Side-chain changes in a minibinder against a phage tail protein

The surface this binder covered on the phage tail protein was a patch of aromatic and aliphatic side chains, mostly on strands, bordered by lysines and small polar residues. The binder had 72 residues, arranged as an N-terminal loop and two helices. All structures and binding effects described here were computed, and none was measured.

Target sequence: MRPVTAKAGAFTVSLSNGATPAVFAAPCGFTSKSLALSKNLSEISIPDCDDPDAPDWLGRDVQSLSASVSGEGVLAASAIPAWLAAYESTDSVEVEVEITFSAGVLKYLGRMHVESLTIGAERGQRCTISVSMQSDGEMVGTWTAATP

Starting binder: SNPMAVTDKEYDAMMDDLGAIAEDIEREIEEAGGDDPDLLEQLRNVRNMMSILRESAARNQAAKAAAERRHQ

Computed backbone of the complex, before any changes:
């Protein structure tokens, strides 16, 4: 098998289609060069208010991120309506940011505003878009190590 | 799903990946004569990401060390 392998440093942003639970679709491919991160480190306590014998509070260190995307992406032409809807929305949209590294995949889940969007020339089933996006609230990360 | 924990080895590999991208961009800038605003912005973004991830790792290690001192 000769699959096309994404290069290290590539990332993808996928948009929720509005379902509950969220289903992520309409992936737009970027390079990691277009992604800017800001980190936060906070302690999150998780109260159990529904249990009369609630367990003791346990402090935890949680790394959280804010993110912005600014640059050119590549998108299937069939996904243009979803990205236009996200741009035209007054609300942020739930997104999944996937960043591929040689040692694994880093995913961030959260909401983002699409602040600017320009559709470039279509080439068959694909187009170039120029985008500016900003996170709305925390981006929650998950790491999946590469399989051996 | 996997936890957010990144091993030191995996972190080092991430930083190596980003470093290689930065070096490639530096070469492209040199070949373009050193004044390509898109390439310069791309280099800045990669360097910013490396710096933020490095700071995040350092803060996580400091927070864990502080938590261990509370347990003596």
């Amino acid at each position: 098998m000769r699959p096309v392998t994404a290069k290290a440093g590539a990332f993808t942003v996928s948009l929720s289609n509005g379902a509950t639970p969220a289903v992520f679709a309409a992936p737009c491919g970027f390079t990691s060069k277009s992604l800017a991160l800001s980190k936060n480190l906070s302690e999150i306590s998780i109260p159990d208010c529904d249990d009369p014998d609630a367990p003791d509070w346990l402090g935890r260190d949680v790394q959280s991120l804010s993110a912005s995307v600014s640059g050119e992406g590549v998108l299937a032409a069939s996904a243009i309506p979803a990205w236009l809807a996200a741009y035209e929305s007054t609300d942020s949209v739930e997104v999944e940011v996937e960043i591929t590294f040689s040692a694994g995949v880093l995913k961030y889940l959260g909401r983002m505003h699409v602040e600017s969007l320009t559709i470039g020339a279509e080439r068959g089933q694909r187009c170039t878009i120029s985008v500016s996006m900003q996170s709305d609230g925390e981006m929650v990360g998950t790491w999946t190590a590469a399989t051996p | 799903s996997n936890p957010m924990a990144v091993t030191d080895k995996e972190y080092d590999a991430m930083m190596d990946d980003l470093g290689a991208i930065a070096e490639d961009i530096e070469r492209e800038i040199e070949e373009a004569g050193g004044d390509d605003p898109d390439l310069l912005e791309q280099l800045r973004n990669v360097r910013n990401m490396m710096s933020i991830l490095r700071e995040s790792a350092a803060r996580n290690q400091a927070a864990k060390a502080a938590a261990e001192r509370r347990h003596q």

Each candidate was made from the working design, meaning the best one up to that point, and compared with it.

With the first change, L18I, predicted affinity for the target decreased. Leu18, on the binder's first helix, had rested against target Phe101, and the isoleucine version could not be placed reliably. Isoleucine is just as hydrophobic but branches closer to the backbone, so side-chain shape may have mattered beside that ring. Leu18 stayed.

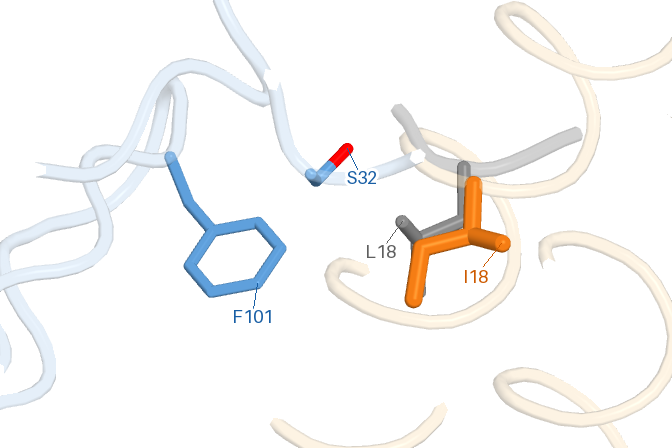
L18I near target Ser32 and Phe101, with the old side chain in gray, the new one in orange and target residues in blue. In every panel, a dashed line is a polar contact in that particular model; a bond that most other predictions lack is treated as absent in the text.

In the calculations, I52E appeared to compromise binding. Ile52, on the binder's second helix, had lain across target Leu37, Ser38 and Lys39. Glutamate might seem a good partner for the lysine, but no dependable model of the complex emerged. Putting a charge against Leu37 probably cost more than any pairing could return, and the change was dropped.

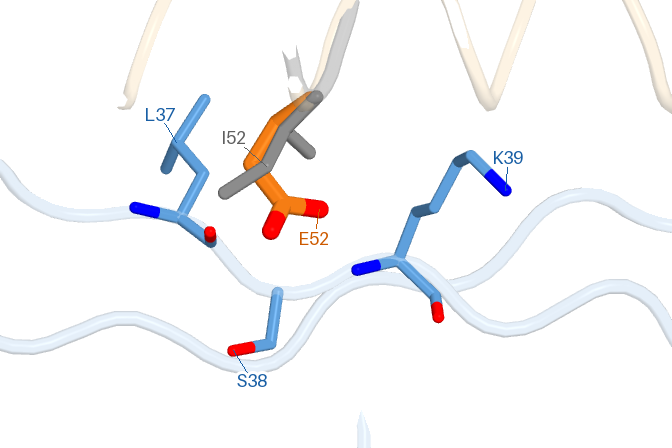
I52E overlaid on the earlier pose, beside target Leu37, Ser38 and Lys39.

When I21E/E68R was assessed, the binder was predicted to outperform the working design. Ile21, on the first helix, had only grazed target Ala8, Gly9, Ser32 and Lys33. Glu21 was similarly peripheral, brushing target Lys7, Ala8, Gly9 and Lys33, and an acid plausibly suited this lysine-lined edge better than a hydrophobic group did. Position 68, late in the second helix, made no lasting contact as either residue. Elsewhere, binder Asn45 gained packing against target Leu35 and Ala36, and binder Met49 against target Ile99. Neither change was tested alone, so the credit could not be divided. Both went into the working design.

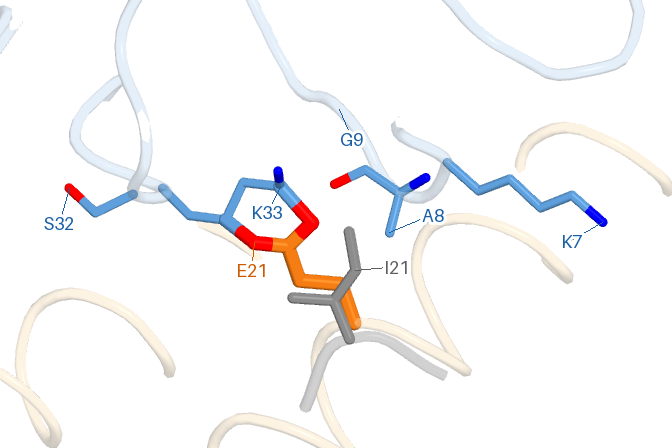
I21E with target Lys7, Ala8, Gly9, Ser32 and Lys33.

Versus that working design, V6I/D17E was modelled as a far weaker binder. Val6, in the binder's loop, had touched target Trp143. Asp17, on the first helix, had sat against target Ala8 and Phe101 while hydrogen bonding to both the backbone and side chain of Ser102. Each change added just one carbon, yet the candidate had no convincing bound arrangement. The longer acid may have overshot Ser102, or isoleucine may have crowded the tryptophan. Neither was kept.

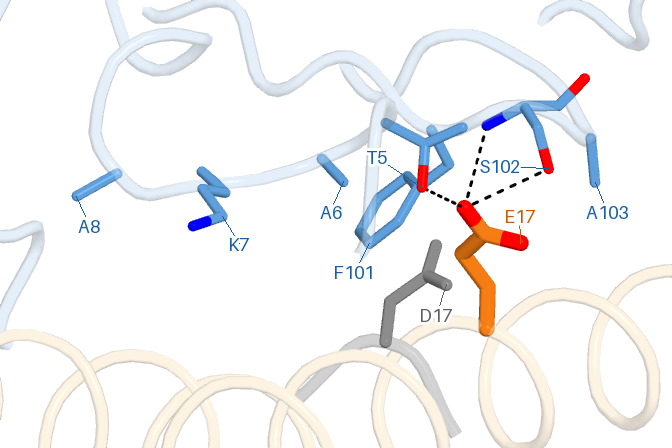
D17E among target residues including Ala8, Phe101, Ser102 and Ala103.

Owing to S51A/I52S, the complex was expected to weaken greatly. On the binder's second helix, Ser51 had no regular partner, whereas Ile52 by now covered target Leu65 as well as Leu37, Ser38 and Lys39. The candidate's position on the target was uncertain. A small polar serine could hardly replace isoleucine against those leucines, which made I52S the likelier cause, although it was not isolated. The working design stood.

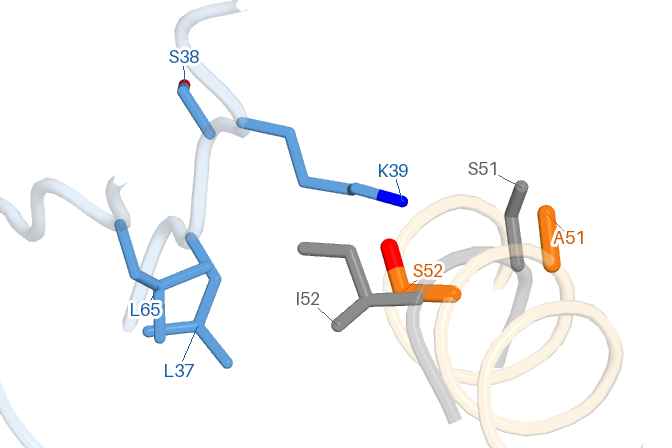
S51A/I52S overlaid on the earlier pose, with target Leu37, Ser38, Lys39 and Leu65.

With M14A/M49L, computed affinity fell sharply. Binder Met14 had reached from the first helix to target Phe101 and Trp143, and binder Met49 from the second to target Leu35, Leu37 and Ile99. Alanine removed most of one side chain, and leucine made the other shorter and branched. Hydrophobic packing may have suffered under either helix, but there was no trustworthy structure to show where. Both methionines were retained.

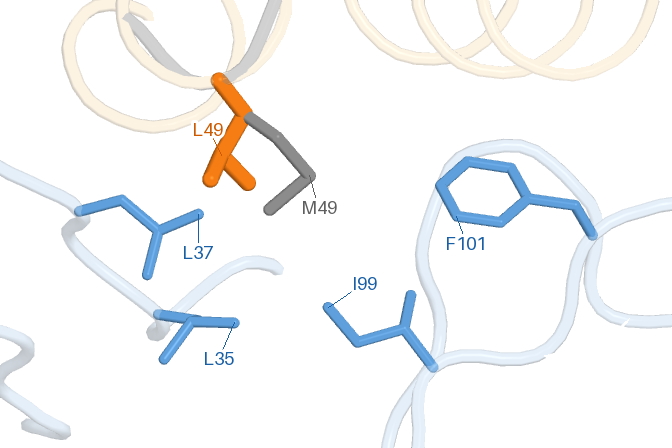
M49L overlaid on the earlier pose, near target Leu35, Leu37, Ile99 and Phe101.

According to the predictions, E10A compromised binding severely. Glu10, on the binder's first helix, had leaned on target Ala103 and Trp143 and hydrogen bonded to the tryptophan. The alanine version found no well-defined placement. Because this change came alone, it pointed directly to Glu10, presumably because a methyl group offered neither the reach nor the hydrogen bond acceptor. The glutamate stayed.

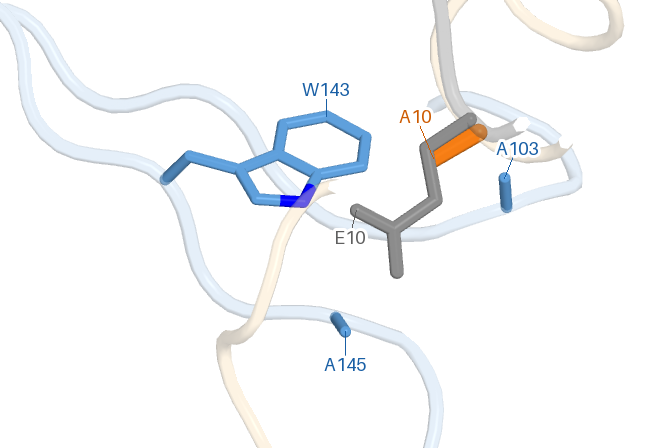
E10A overlaid on the earlier pose, beside target Ala103, Trp143 and Ala145.

I52S/A65E was assessed next, and it underperformed the working design by a wide predicted margin. Binder Ala65, on the second helix, had made no persistent contact, while serine again replaced the isoleucine lying on target Leu37, Ser38, Lys39 and Leu65. The new contacts could not be established. Taken with the earlier candidates at position 52, this suggested a need for nonpolar bulk there, though A65E could have contributed. Both changes were discarded.

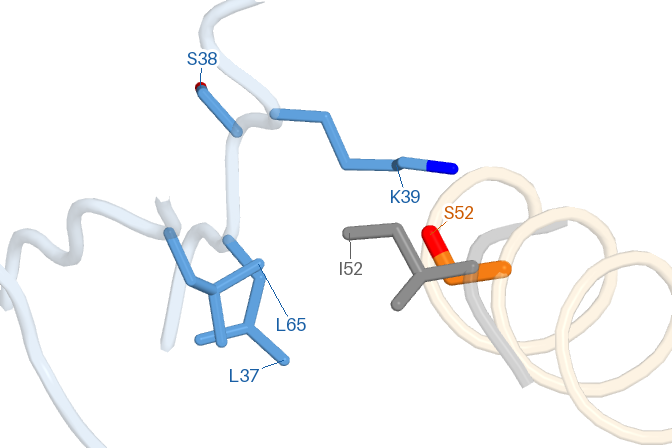
I52S overlaid on the earlier pose, with target Leu37, Ser38, Lys39 and Leu65.

Compared with the working design, E21Q/Q42M was predicted to be much the weaker binder. Binder Glu21 had skirted target Lys7 and Lys33, and binder Gln42, on the second helix, had rested on that same Lys33. The pair removed a negative charge and a polar amide from a positively charged edge. That was a plausible cause, but with no reliable complex and neither change isolated, it remained an inference. The candidate was set aside.

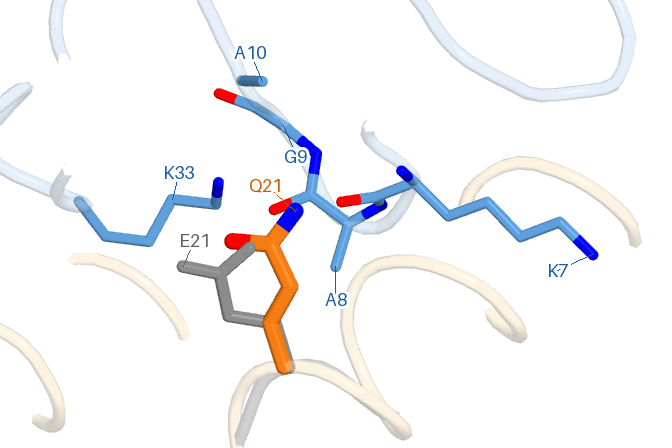
E21Q overlaid on the earlier pose, near target Lys7, Ala8, Gly9, Ala10 and Lys33.

As a result of D8K, the modelled complex strengthened greatly. Asp8, early in the binder's first helix, had no stable contact, but Lys8 lay against Trp57 in a target loop. Lysine's long carbon chain and positive charge both suit an aromatic ring, which may explain the preference over a short acid. The binder also shifted on the target: its Pro3 gained a backbone-to-backbone hydrogen bond with target Trp143, and its Met4 reached target Val62 and Gln63. The benefit therefore probably extended beyond the lysine itself. This became the working design.

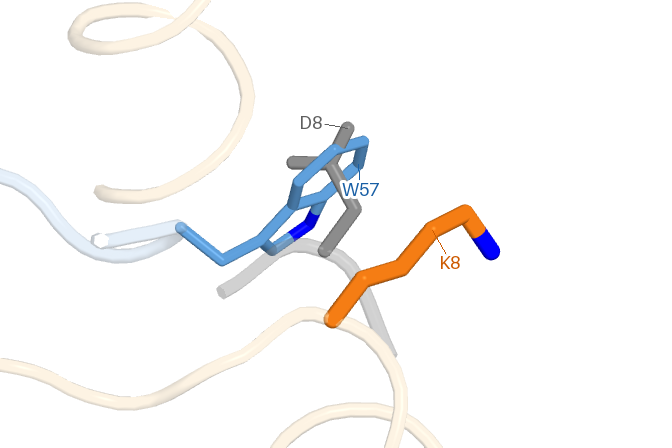
D8K beside target Trp57, with the old binder overlaid on the new pose.

In the case of E10A/A57L, expected affinity dropped steeply. Binder Glu10 had still been touching target Ala103 and hydrogen bonding to Trp143, while binder Ala57, on the second helix, had just brushed target Trp57 and Leu58. Leucine might have filled that space or crowded it, and the model was too uncertain to say. Since E10A alone had already been costly, the result revealed little about A57L. Neither was carried forward.

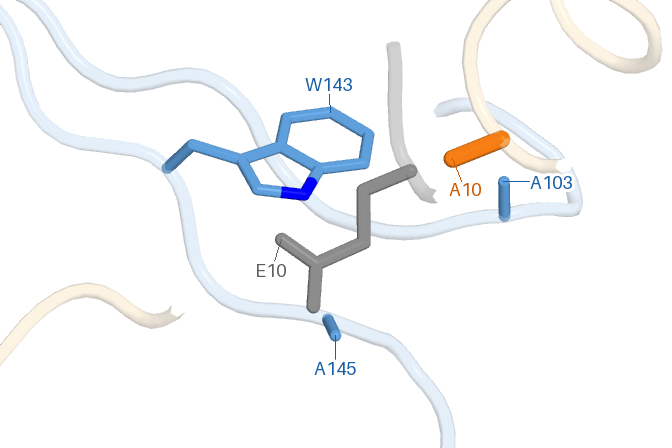
E10A with target Ala103, Trp143 and Ala145.

In the modelling, V6A appeared to impair binding badly. In the working design, binder Val6 touched target Leu58 and Trp143, and its backbone hydrogen bonded to that of target Trp57. Alanine kept only the Trp143 contact. Binder Met4 also lost target Val62 and Gln63, and binder Ser56 lost its hydrogen bond to the backbone of target Gly59. Valine's branches seemed to hold the neighboring loops in register, so that trimming them cost backbone interactions too. Val6 stayed.

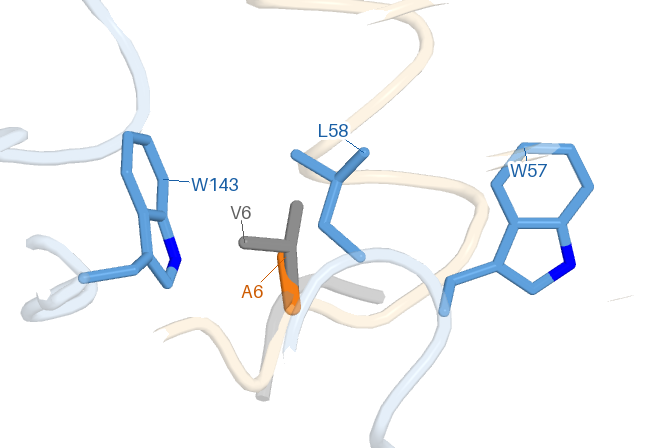
V6A with target Trp57, Leu58 and Trp143.

Once K64E was assessed, its predicted binding fell far short of the working design's. Lys64, on the binder's second helix, had nestled against target Cys49 and Pro52, hydrogen bonded to the backbones of Ala54 and Asp56, and formed a salt bridge with Asp56. Glutamate held on to none of these, as might be expected of an acid facing backbone carbonyls and another acid. The binder shifted, its Met4 leaving target Val62 and Gln63 and its Val6 losing the backbone bond to target Trp57. The change was rejected.

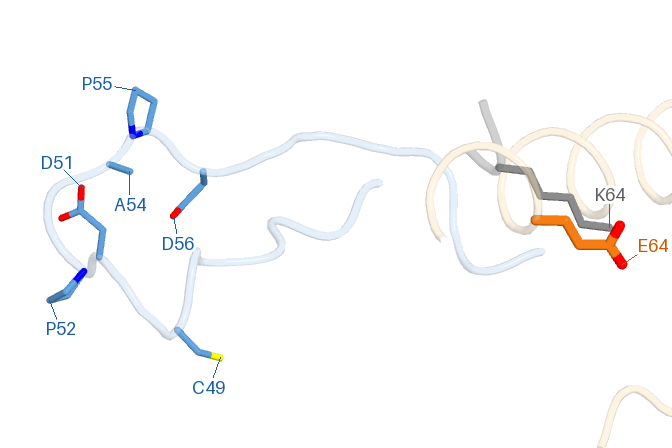
K64E beside target residues including Cys49, Pro52, Ala54 and Asp56.

Against the working design, D24S/R59E was computed to be a far weaker binder. Position 24, on the first helix, had no consistent contact before or after. Arg59, on the second, had touched target Pro47 and formed a salt bridge with Asp61, despite lying near the positive Lys39. Glu59 instead put a negative charge close to Asp61. Hydrogen bonds from binder Pro3, Ser56 and Asn60 to target Trp143, Asp61 and Trp57, respectively, also disappeared. The charge reversal was the more likely cause, though it was not tested alone, and neither change was kept.

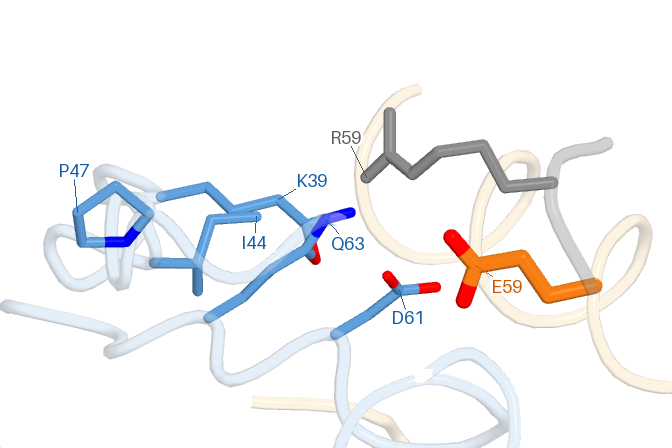
R59E with target Lys39, Ile44, Pro47, Asp61 and Gln63.

Through P3Q/E28Q, the complex was predicted to weaken substantially. Pro3, in the binder's loop, had sat on target Thr142 with its backbone bonded to that of Trp143. Glu28, on the first helix, had only a glancing contact with target Arg2. No clear binding geometry emerged. Losing proline's rigidity may have loosened the loop, and neutralizing the glutamate may have removed a weak attraction to the arginine. The working design was unchanged.

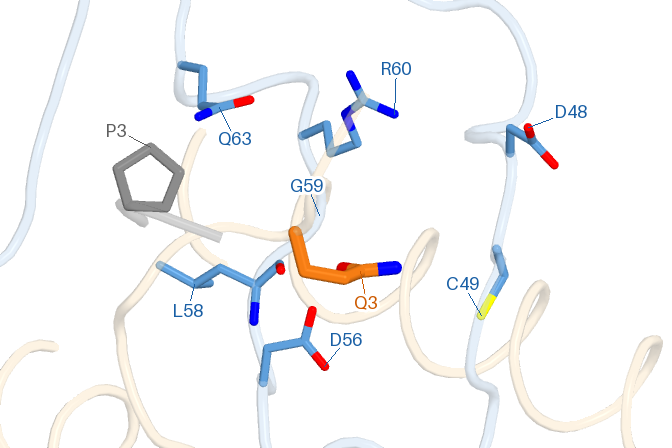
P3Q overlaid on the earlier pose, with target residues including Asp56, Leu58, Gly59 and Gln63.

With E55H, predicted affinity decreased greatly. Glu55, on the binder's second helix, had formed a salt bridge with target Lys39, and the histidine version could not be positioned with any certainty. Histidine is mostly uncharged at neutral pH, so loss of the charge pair was the simplest reading. Glu55 was retained.

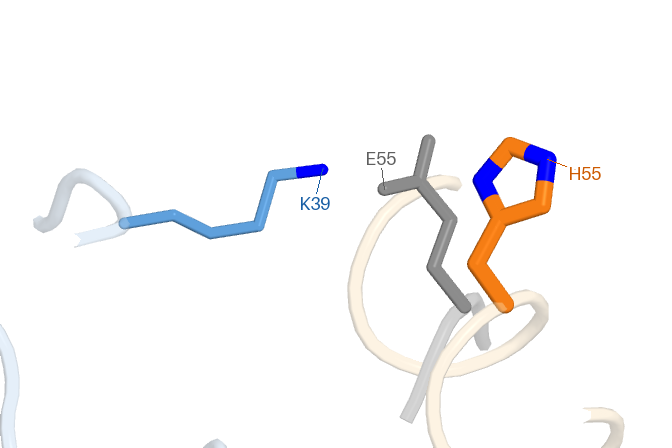
E55H overlaid on the earlier pose, beside target Lys39.

The best design overall carried D8K/I21E/E68R. It was predicted to bind far better than the start, and its interface was modelled with confidence. In that model, binder Arg68, which had no partner when introduced, touched target Pro52, hydrogen bonded to its backbone and formed a salt bridge with Asp53.

Final binder: SNPMAVTKKEYDAMMDDLGAEAEDIEREIEEAGGDDPDLLEQLRNVRNMMSILRESAARNQAAKAAARRRHQ

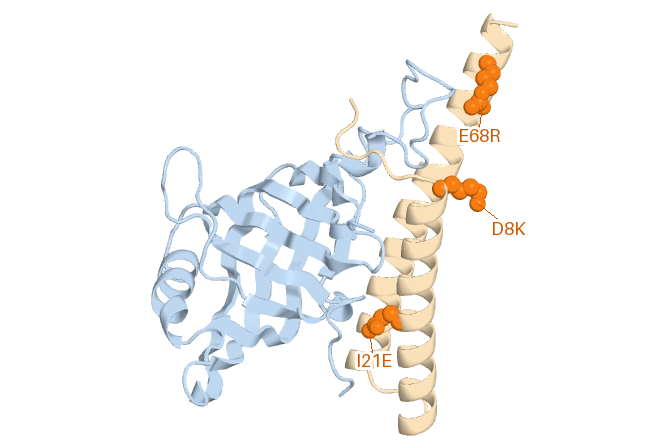
The whole final complex, with the target in pale blue, the binder in pale orange and the side chains changed by D8K/I21E/E68R as orange spheres.

For this target, the predictions favored a closely fitted hydrophobic center: binder Val6 against target Leu58 and Trp143, binder Leu18 on target Phe101, and binder Ile52 over target Leu37. Around it, they favored a long acid at binder position 10 to bond with Trp143, a lysine at 8 to lie on Trp57, an acid at 55 for Lys39, and a lysine at 64 for the acidic loop around Asp56.

Support for the other positions came from paired changes and was less direct. The favored binder kept Pro3 beside target Thr142, methionines at 14 and 49 on the hydrophobic patch, a short acid at 17 for Ser102, a glutamate at 21 near the lysines, and arginines at 59 and 68 facing Asp61 and Asp53. The predictions argued against shrinking the packed side chains, putting polar residues at 52, and removing or reversing matched charges. Even a swap as mild as leucine to isoleucine lowered predicted affinity when it sat against target Phe101.